A helical minibinder against SsrA-binding protein

The target is SsrA-binding protein from Alphaproteobacteria, a partner of tmRNA in the rescue of stalled ribosomes.

Target sequence: MRSLIKSGQVAVNRKARYEYSINDTIEAGIALTGAEVKSIRYGLVNITDGFVSADKDGNLILKNVVIQSLPTAAKIVHFDERRGRQLLLHNSQIRRLSGKLNEKGATIVPLKLYFNSRGLLKVLLGIGFGKTRTDKRQTIKKREWDREKARLIRGKKIK

Starting design: EFLTPDEAFQIMVYIAKLPKEQREKAMKMMKKNLKEQKKPTEEDKEFKKKLEGYKEEYFKKYGLDEEKKKAIEELIDIFFN

The predicted pose of the binder on its target:
Amino acid sequence: MRSLIKSGQVAVNRKARYEYSINDTIEAGIALTGAEVKSIRYGLVNITDGFVSADKDGNLILKNVVIQSLPTAAKIVHFDERRGRQLLLHNSQIRRLSGKLNEKGATIVPLKLYFNSRGLLKVLLGIGFGKTRTDKRQTIKKREWDREKARLIRGKKIK
Amino acid sequence: EFLTPDEAFQIMVYIAKLPKEQREKAMKMMKKNLKEQKKPTEEDKEFKKKLEGYKEEYFKKYGLDEEKKKAIEELIDIFFN
Repeated sequence: MRSLIKSGQVAVNRKARYEYSINDTIEAGIALTGAEVKSIRYGLVNITDGFVSADKDGNLILKNVVIQSLPTAAKIVHFDERRGRQLLLHNSQIRRLSGKLNEKGATIVPLKLYFNSRGLLKVLLGIGFGKTRTDKRQTIKKREWDREKARLIRGKKIK
Repeated sequence: EFLTPDEAFQIMVYIAKLPKEQREKAMKMMKKNLKEQKKPTEEDKEFKKKLEGYKEEYFKKYGLDEEKKKAIEELIDIFFN
């Protein structure tokens, strides 16, 4: 069975750039079931509200990522679409990210989900801090200006 | 694995039959994620033609109402835009 998404980018978290000042990134694997990977290959995933936390054992867990269930050929497989999913990282990376999670105001969020050149599913994590209300207003103002300029350019080309 | 037309329609029918709110959320996720994808390959275009050719047979097979038929037509475009 040929999947719709075979390689490259699966999902992008555009909200993260709006909400956070991202100052570092790190690539991680994700512990997923075959049913979850099947759904991801059809684009049935939303990472926009995702974030990383540590569990009681010190594992890093990706939370609030939604994967929509699909049937299999032999049976319907229902899974918890919102379950926490363990990140696959080297021990040094776990220690680094755990340290960042202890910093006040710090957050770790999924920026994009993709298949790497070897066909393995990876998530690019962003490490950053929430933007202030003033920073958000400046970002909105620039986006509105950029959209207006783009609209004006398109208007000229249409004619 | 290779997706067959029967498997593709099984998936699309499953999504079309989800409760309205859940169907809309699923289709929004797919549309957003496919918008970020590369252009369709020639294999993708050929598969889309095959699905379009079988569409009426599957509409009858699954006994679909007009709302669900419209959802499946949108799903074909989302998958193979």

The binder has four helices. Along helix 2, its M29 and M30 rest on target L44, N33 hydrogen-bonds to the backbone of target G43 and V45, and E36 pairs with target R14. Helix 1 lies against target Y42, L70 and P71, while binder F79 and F80 cover target L4.

All structures and effects described here come from computation, not experiment. Each mutant is made from, and compared with, the best design so far, called the baseline. Mutations always refer to the binder.

1. With E1H/Y14R, predicted affinity falls sharply, and no reliable binding pose emerges. In the baseline, binder E1 makes a backbone hydrogen bond to target M1, and binder Y14 lies on target L70 and P71. Arginine may be a poor substitute for a ring on that nonpolar surface.

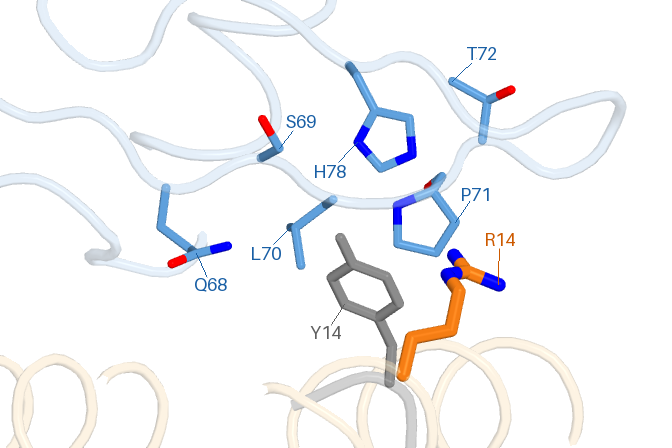
Y14R overlaid on the baseline pose near target L70 and P71, with the old side chain gray, the new one orange and target residues blue. Throughout, dashed lines are the polar contacts of just the one model drawn; only those that persist from model to model count as bonds in the text.

2. T4I/I11Y/E36N lowers predicted affinity greatly and leaves the pose uncertain. Binder T4 has no stable contact to lose, but I11 sits against target Y42 and L70, where tyrosine may be too bulky. Asparagine also cannot keep the salt bridge to target R14.

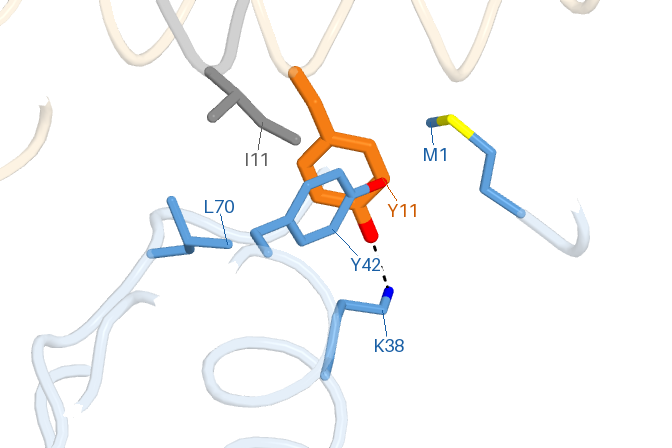
I11Y beside target Y42 and L70.

3. For E7Q/N33S/E36D, predicted affinity falls steeply, again without a dependable pose. The baseline has E7 against target M1, E36 paired with target R14, and N33 bonded to the target backbone at G43 and V45. Serine and aspartate are shorter than the residues they replace and may not reach those partners.

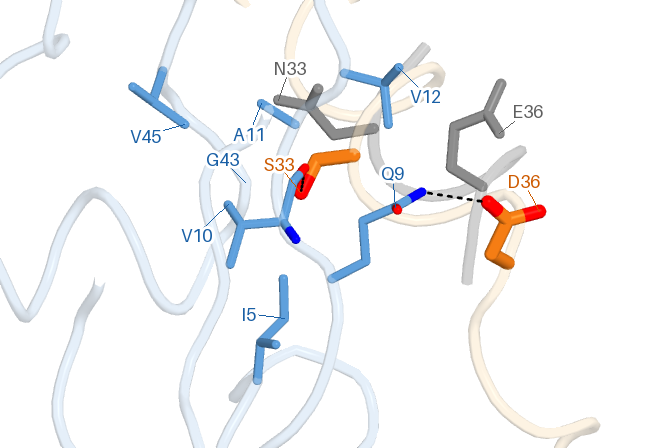
N33S and E36D near target V10, A11, G43 and V45.

4. Predicted affinity falls with L34E/E36Q. Position 34 of helix 2 trades its nonpolar contact with target I5 for a salt bridge to target R2, while position 36 gives up target R14 and rests on V12. The new ion pair apparently does not repay these losses.

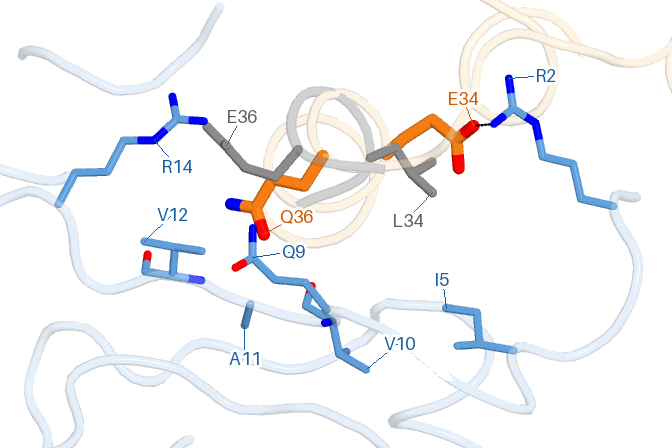
L34E and E36Q with target R2, I5, V12 and R14.

5. L3M/A26L brings a large fall in predicted affinity. In the binder's opening loop, methionine keeps target Y42 but exchanges M1 and R2 for L4. On helix 2, leucine presses on target L44 and Q68, which alanine only grazes. It may crowd the site, though the contacts show no clear cause.

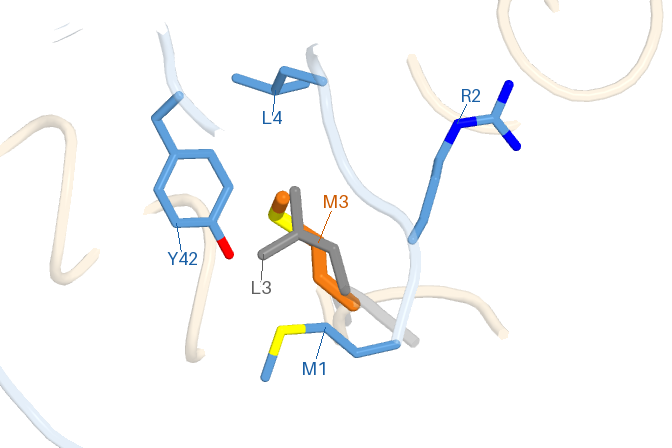
L3M among target M1, R2, L4 and Y42.

6. Under L34F/E43D, predicted affinity falls a long way. The phenylalanine meets target L4 and Y42 instead of I5, and the shorter acid on helix 3 loses the salt bridge to target R2. Either could be responsible.

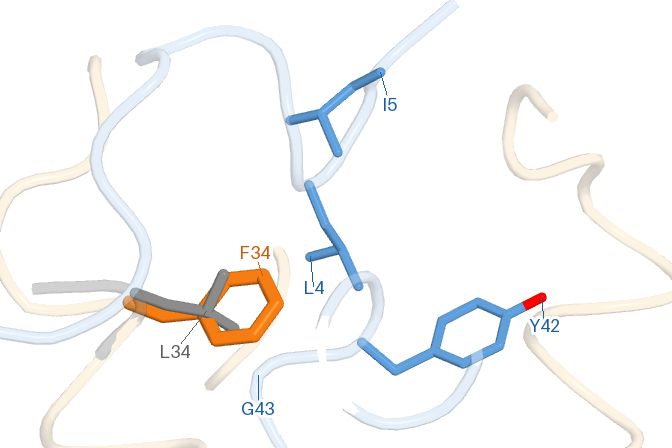
L34F near target L4, I5 and Y42.

7. With K25R/K38Y, predicted affinity rises, and the mutant becomes the baseline. Neither lysine holds a stable contact. On helix 2, R25 now hydrogen-bonds to target Q68 and pairs with E81, despite the nearby positive charge of target R82. In the following loop, Y38 lies on target I5 and bonds to the backbone of Q9. Both substitutions plausibly help by putting idle positions to work.

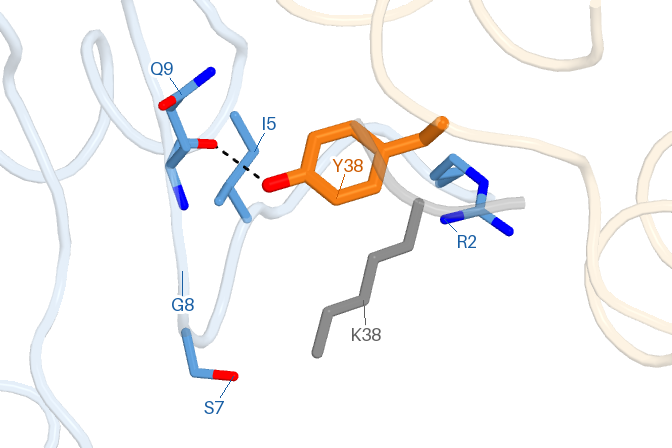
K38Y beside target I5, G8 and Q9.

8. M29R/L34I/P40I causes a steep fall in predicted affinity, with no trustworthy pose. Binder L34 contacts target I5, Y42 and G43 in the baseline, and P40 only brushes target R2. The likeliest cost is putting a charge where M29 covers target L44, V45 and N46, but this is not tested alone.

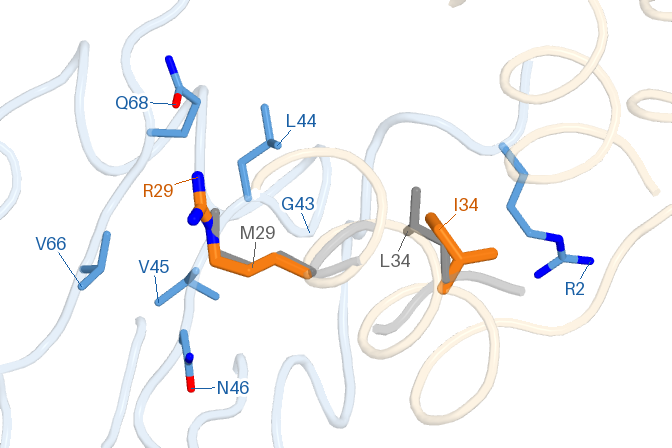
M29R and L34I overlaid on the baseline pose near target G43, L44, V45 and N46.

9. Predicted affinity falls heavily with Y38A/D44F/Y62K. Alanine gives up the tyrosine's hold on target I5 and Q9, and phenylalanine on helix 3 forfeits the aspartate's hydrogen bond and salt bridge to target R2. These losses probably explain the result, since position 62 has no stable target contact either way.

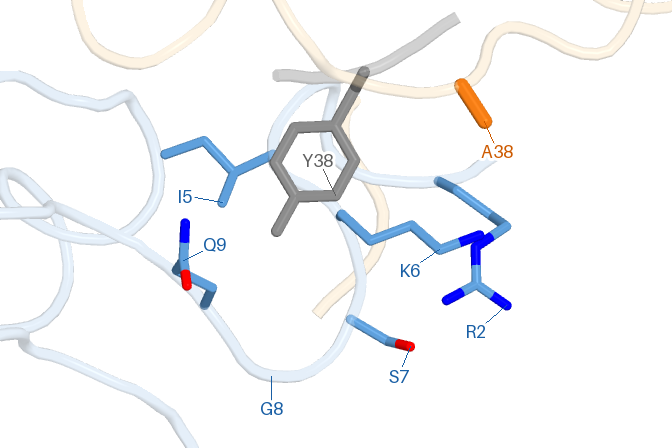
Y38A near target I5 and Q9.

10. L3F/Y38H/F79Y makes predicted affinity fall. Binder F3 keeps target Y42 and adds R2, while position 79 on helix 4 moves from target M1, S3 and Y42 to L4. Histidine still covers target I5 but misses the Q9 backbone, perhaps because it is shorter than tyrosine.

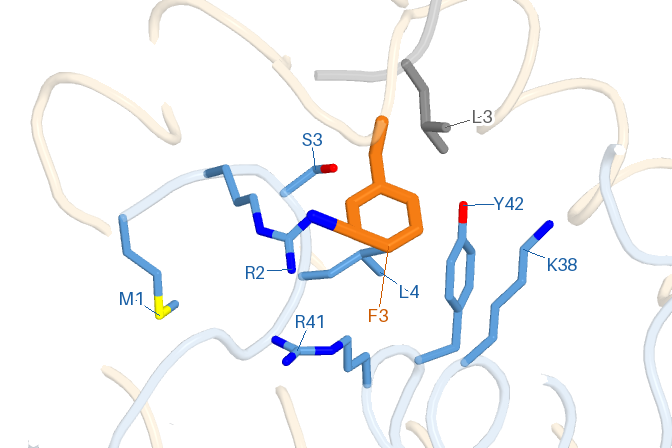
L3F with target R2 and Y42.

11. For L3I/T41E, predicted affinity falls. Isoleucine retains target Y42 and adds L4, and loop position 41 stays free of stable contacts. Elsewhere, binder E7 pairs with target K38, but Q22 loses target Q68 and N33 slips off target V10, suggesting an indirect cost.

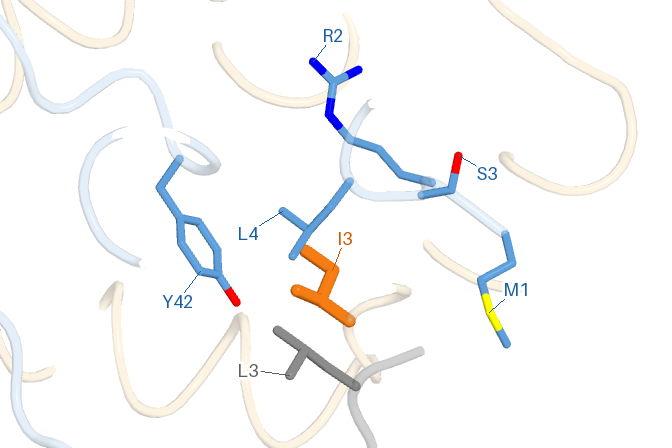
L3I beside target L4 and Y42.

12. F2Q/M29L produces a large fall in predicted affinity. Position 2 hardly meets the target in either form, and leucine contacts the same target L44, V45 and N46 as methionine. However, binder L3 leaves target Y42 and Q22 leaves target Q68. A branched side chain at 29 may seat the helix differently.

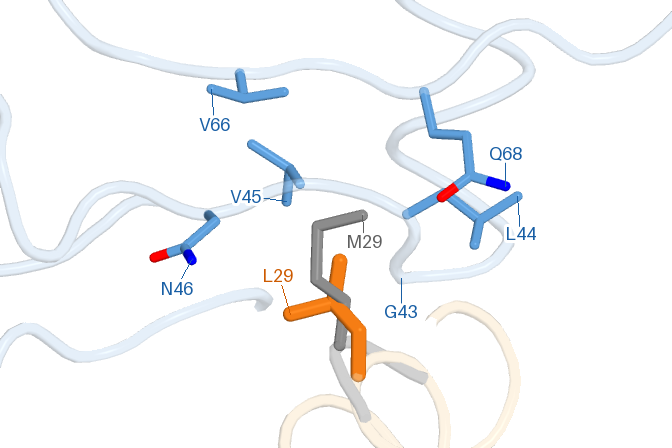
M29L against target L44, V45 and N46.

13. Predicted affinity rises with Q22R/L34I, and both mutations are carried forward. Arginine on helix 2 stays against target Q68 and turns a hydrogen bond with target E81 into a salt bridge, a plausible source of the gain. Isoleucine shifts from target I5, Y42 and G43 to L4. Its presence here suggests that it was not the main fault in mutant 8.

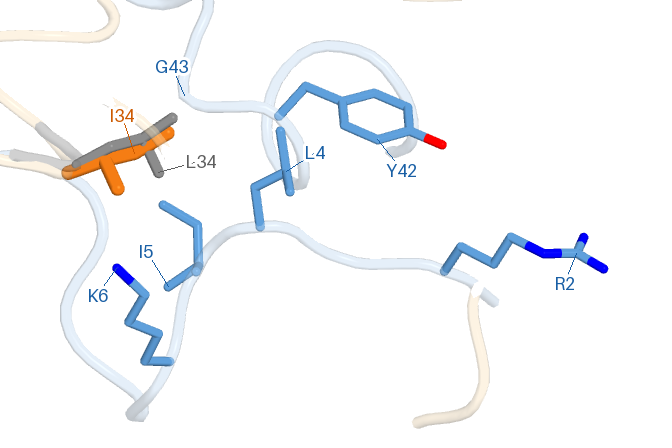
L34I among target L4, I5, Y42 and G43.

14. With F2L/R25G/E36Q, predicted affinity falls sharply. Leucine gains target M1 and R2, and position 36 by now has no stable partner with either residue. Glycine removes the bonds from R25 to target Q68 and E81 and tends to weaken helices, making it the probable cause.

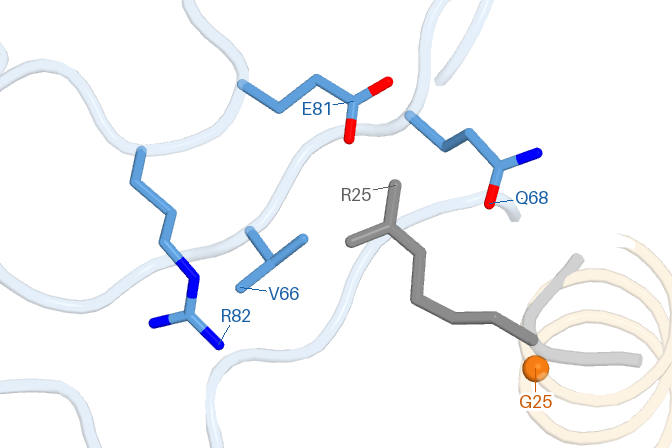
R25G near target Q68, E81 and R82.

15. E7R/Y38F sends predicted affinity far down. On helix 1, a salt bridge to target R2 gives way to an arginine that bonds to the backbone of target P71 but sits near the positive target K38. Phenylalanine keeps target I5, yet without a hydroxyl it loses the hydrogen bonds to target S7 and Q9.

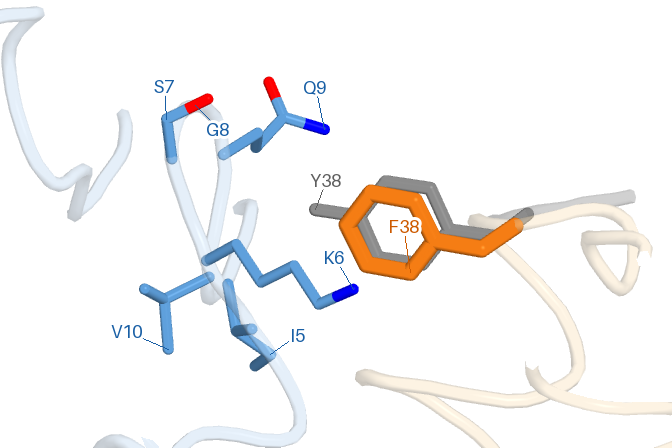
Y38F beside target I5, S7 and Q9.

16. Predicted affinity falls greatly for E7F/R22G/M29V. Phenylalanine abandons the salt bridge to target R2 and only skims target Y42 and P71 to A73. Glycine loses target E81, and binder R25 also lets go of target Q68 and E81. Valine keeps target L44 and N46 but not V45 or V66. All these losses may contribute.

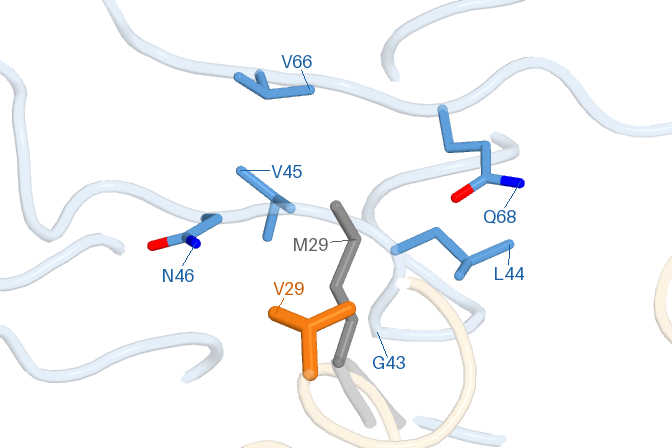
M29V near target L44, V45, N46 and V66.

17. E7Q/N33S gives a steep fall in predicted affinity and no credible pose. Glutamine lacks the charge that pairs with target R2, and serine probably cannot reproduce the asparagine's bonds to the target backbone at G43 and V45. The same mutations occur together in mutant 3, so their effects remain inseparable.

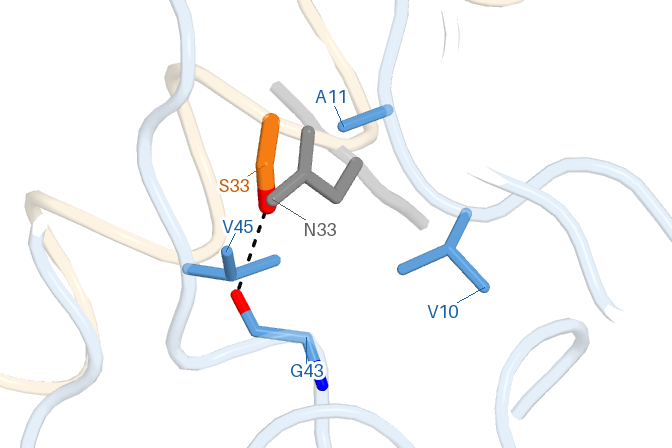
N33S with target V10, A11, G43 and V45.

18. With I15L/M30A/K39P, predicted affinity rises, giving a new baseline. On helix 1, leucine reaches target L44, Q68 and L70, where isoleucine has no stable contact. Alanine gives up methionine's packing on target Y42 and L44, yet binder A26 and I34 settle on target Q68 and G43, respectively. The smaller residue may let helix 2 sit closer. P39 makes no stable contact, though it could stiffen its loop.

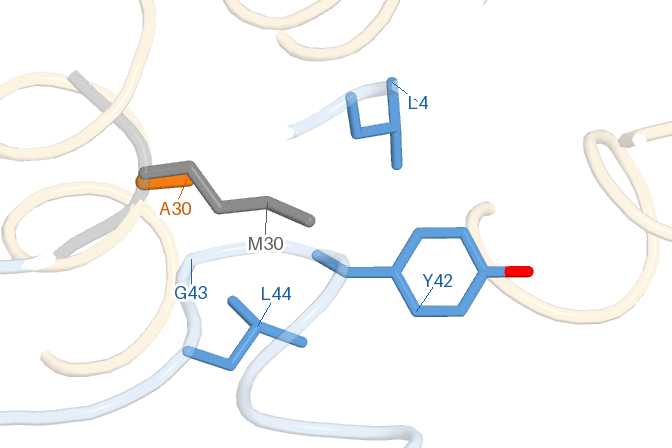
M30A facing target Y42, G43 and L44.

19. Under Q10E/F79L, predicted affinity falls. Position 10 on helix 1 only grazes target P71 with either residue. On helix 4, leucine loses the ring's contact with target L4 and scarcely reaches Y42, which may account for the decline.

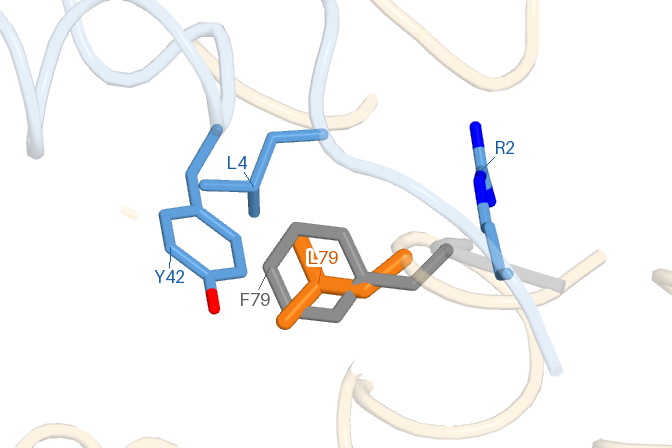
F79L near target L4 and Y42.

The best design is mutant 18, which carries I15L/Q22R/K25R/M30A/L34I/K38Y/K39P. Its modelled interface is confident, and its predicted affinity is far above that of the start.

Final design: EFLTPDEAFQIMVYLAKLPKERRERAMKMAKKNIKEQYPPTEEDKEFKKKLEGYKEEYFKKYGLDEEKKKAIEELIDIFFN

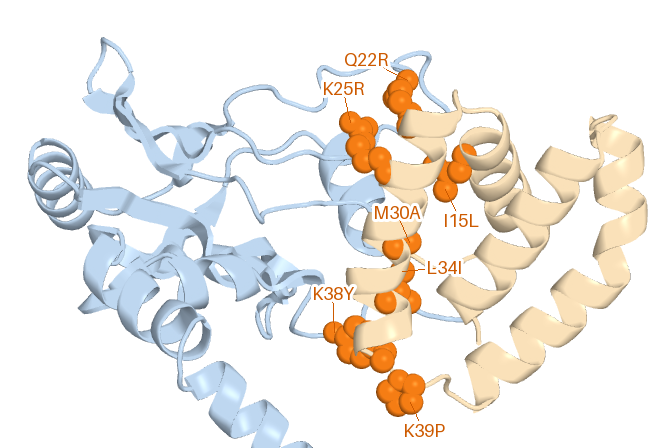
The final complex, with the target pale blue, the binder pale orange and side chains that differ from the start as orange spheres.

The predictions favor a binder anchored by helix 2, although no mutation is tested alone. They favor methionine at 29 over target L44 to N46 and V66, asparagine at 33 for the target backbone at G43 and V45, and arginines at 22 and 25 for target E81. Small residues suit 26 and 30, isoleucine suits 34, and tyrosine at 38 supplies both packing and a bond to the target Q9 backbone.

Around this core, the favored design sets L3, I11, Y14 and L15 against the target surface formed by Y42, L44, L70 and P71. It keeps glutamate at 7, bonded to target Y42, and phenylalanines at 79 and 80 on target L4. The predictions argue against charges on the nonpolar patches, extra bulk at 11 or 26, branched replacements for M29, and side chains that lack the reach or the polar group for these hydrogen bonds and salt bridges.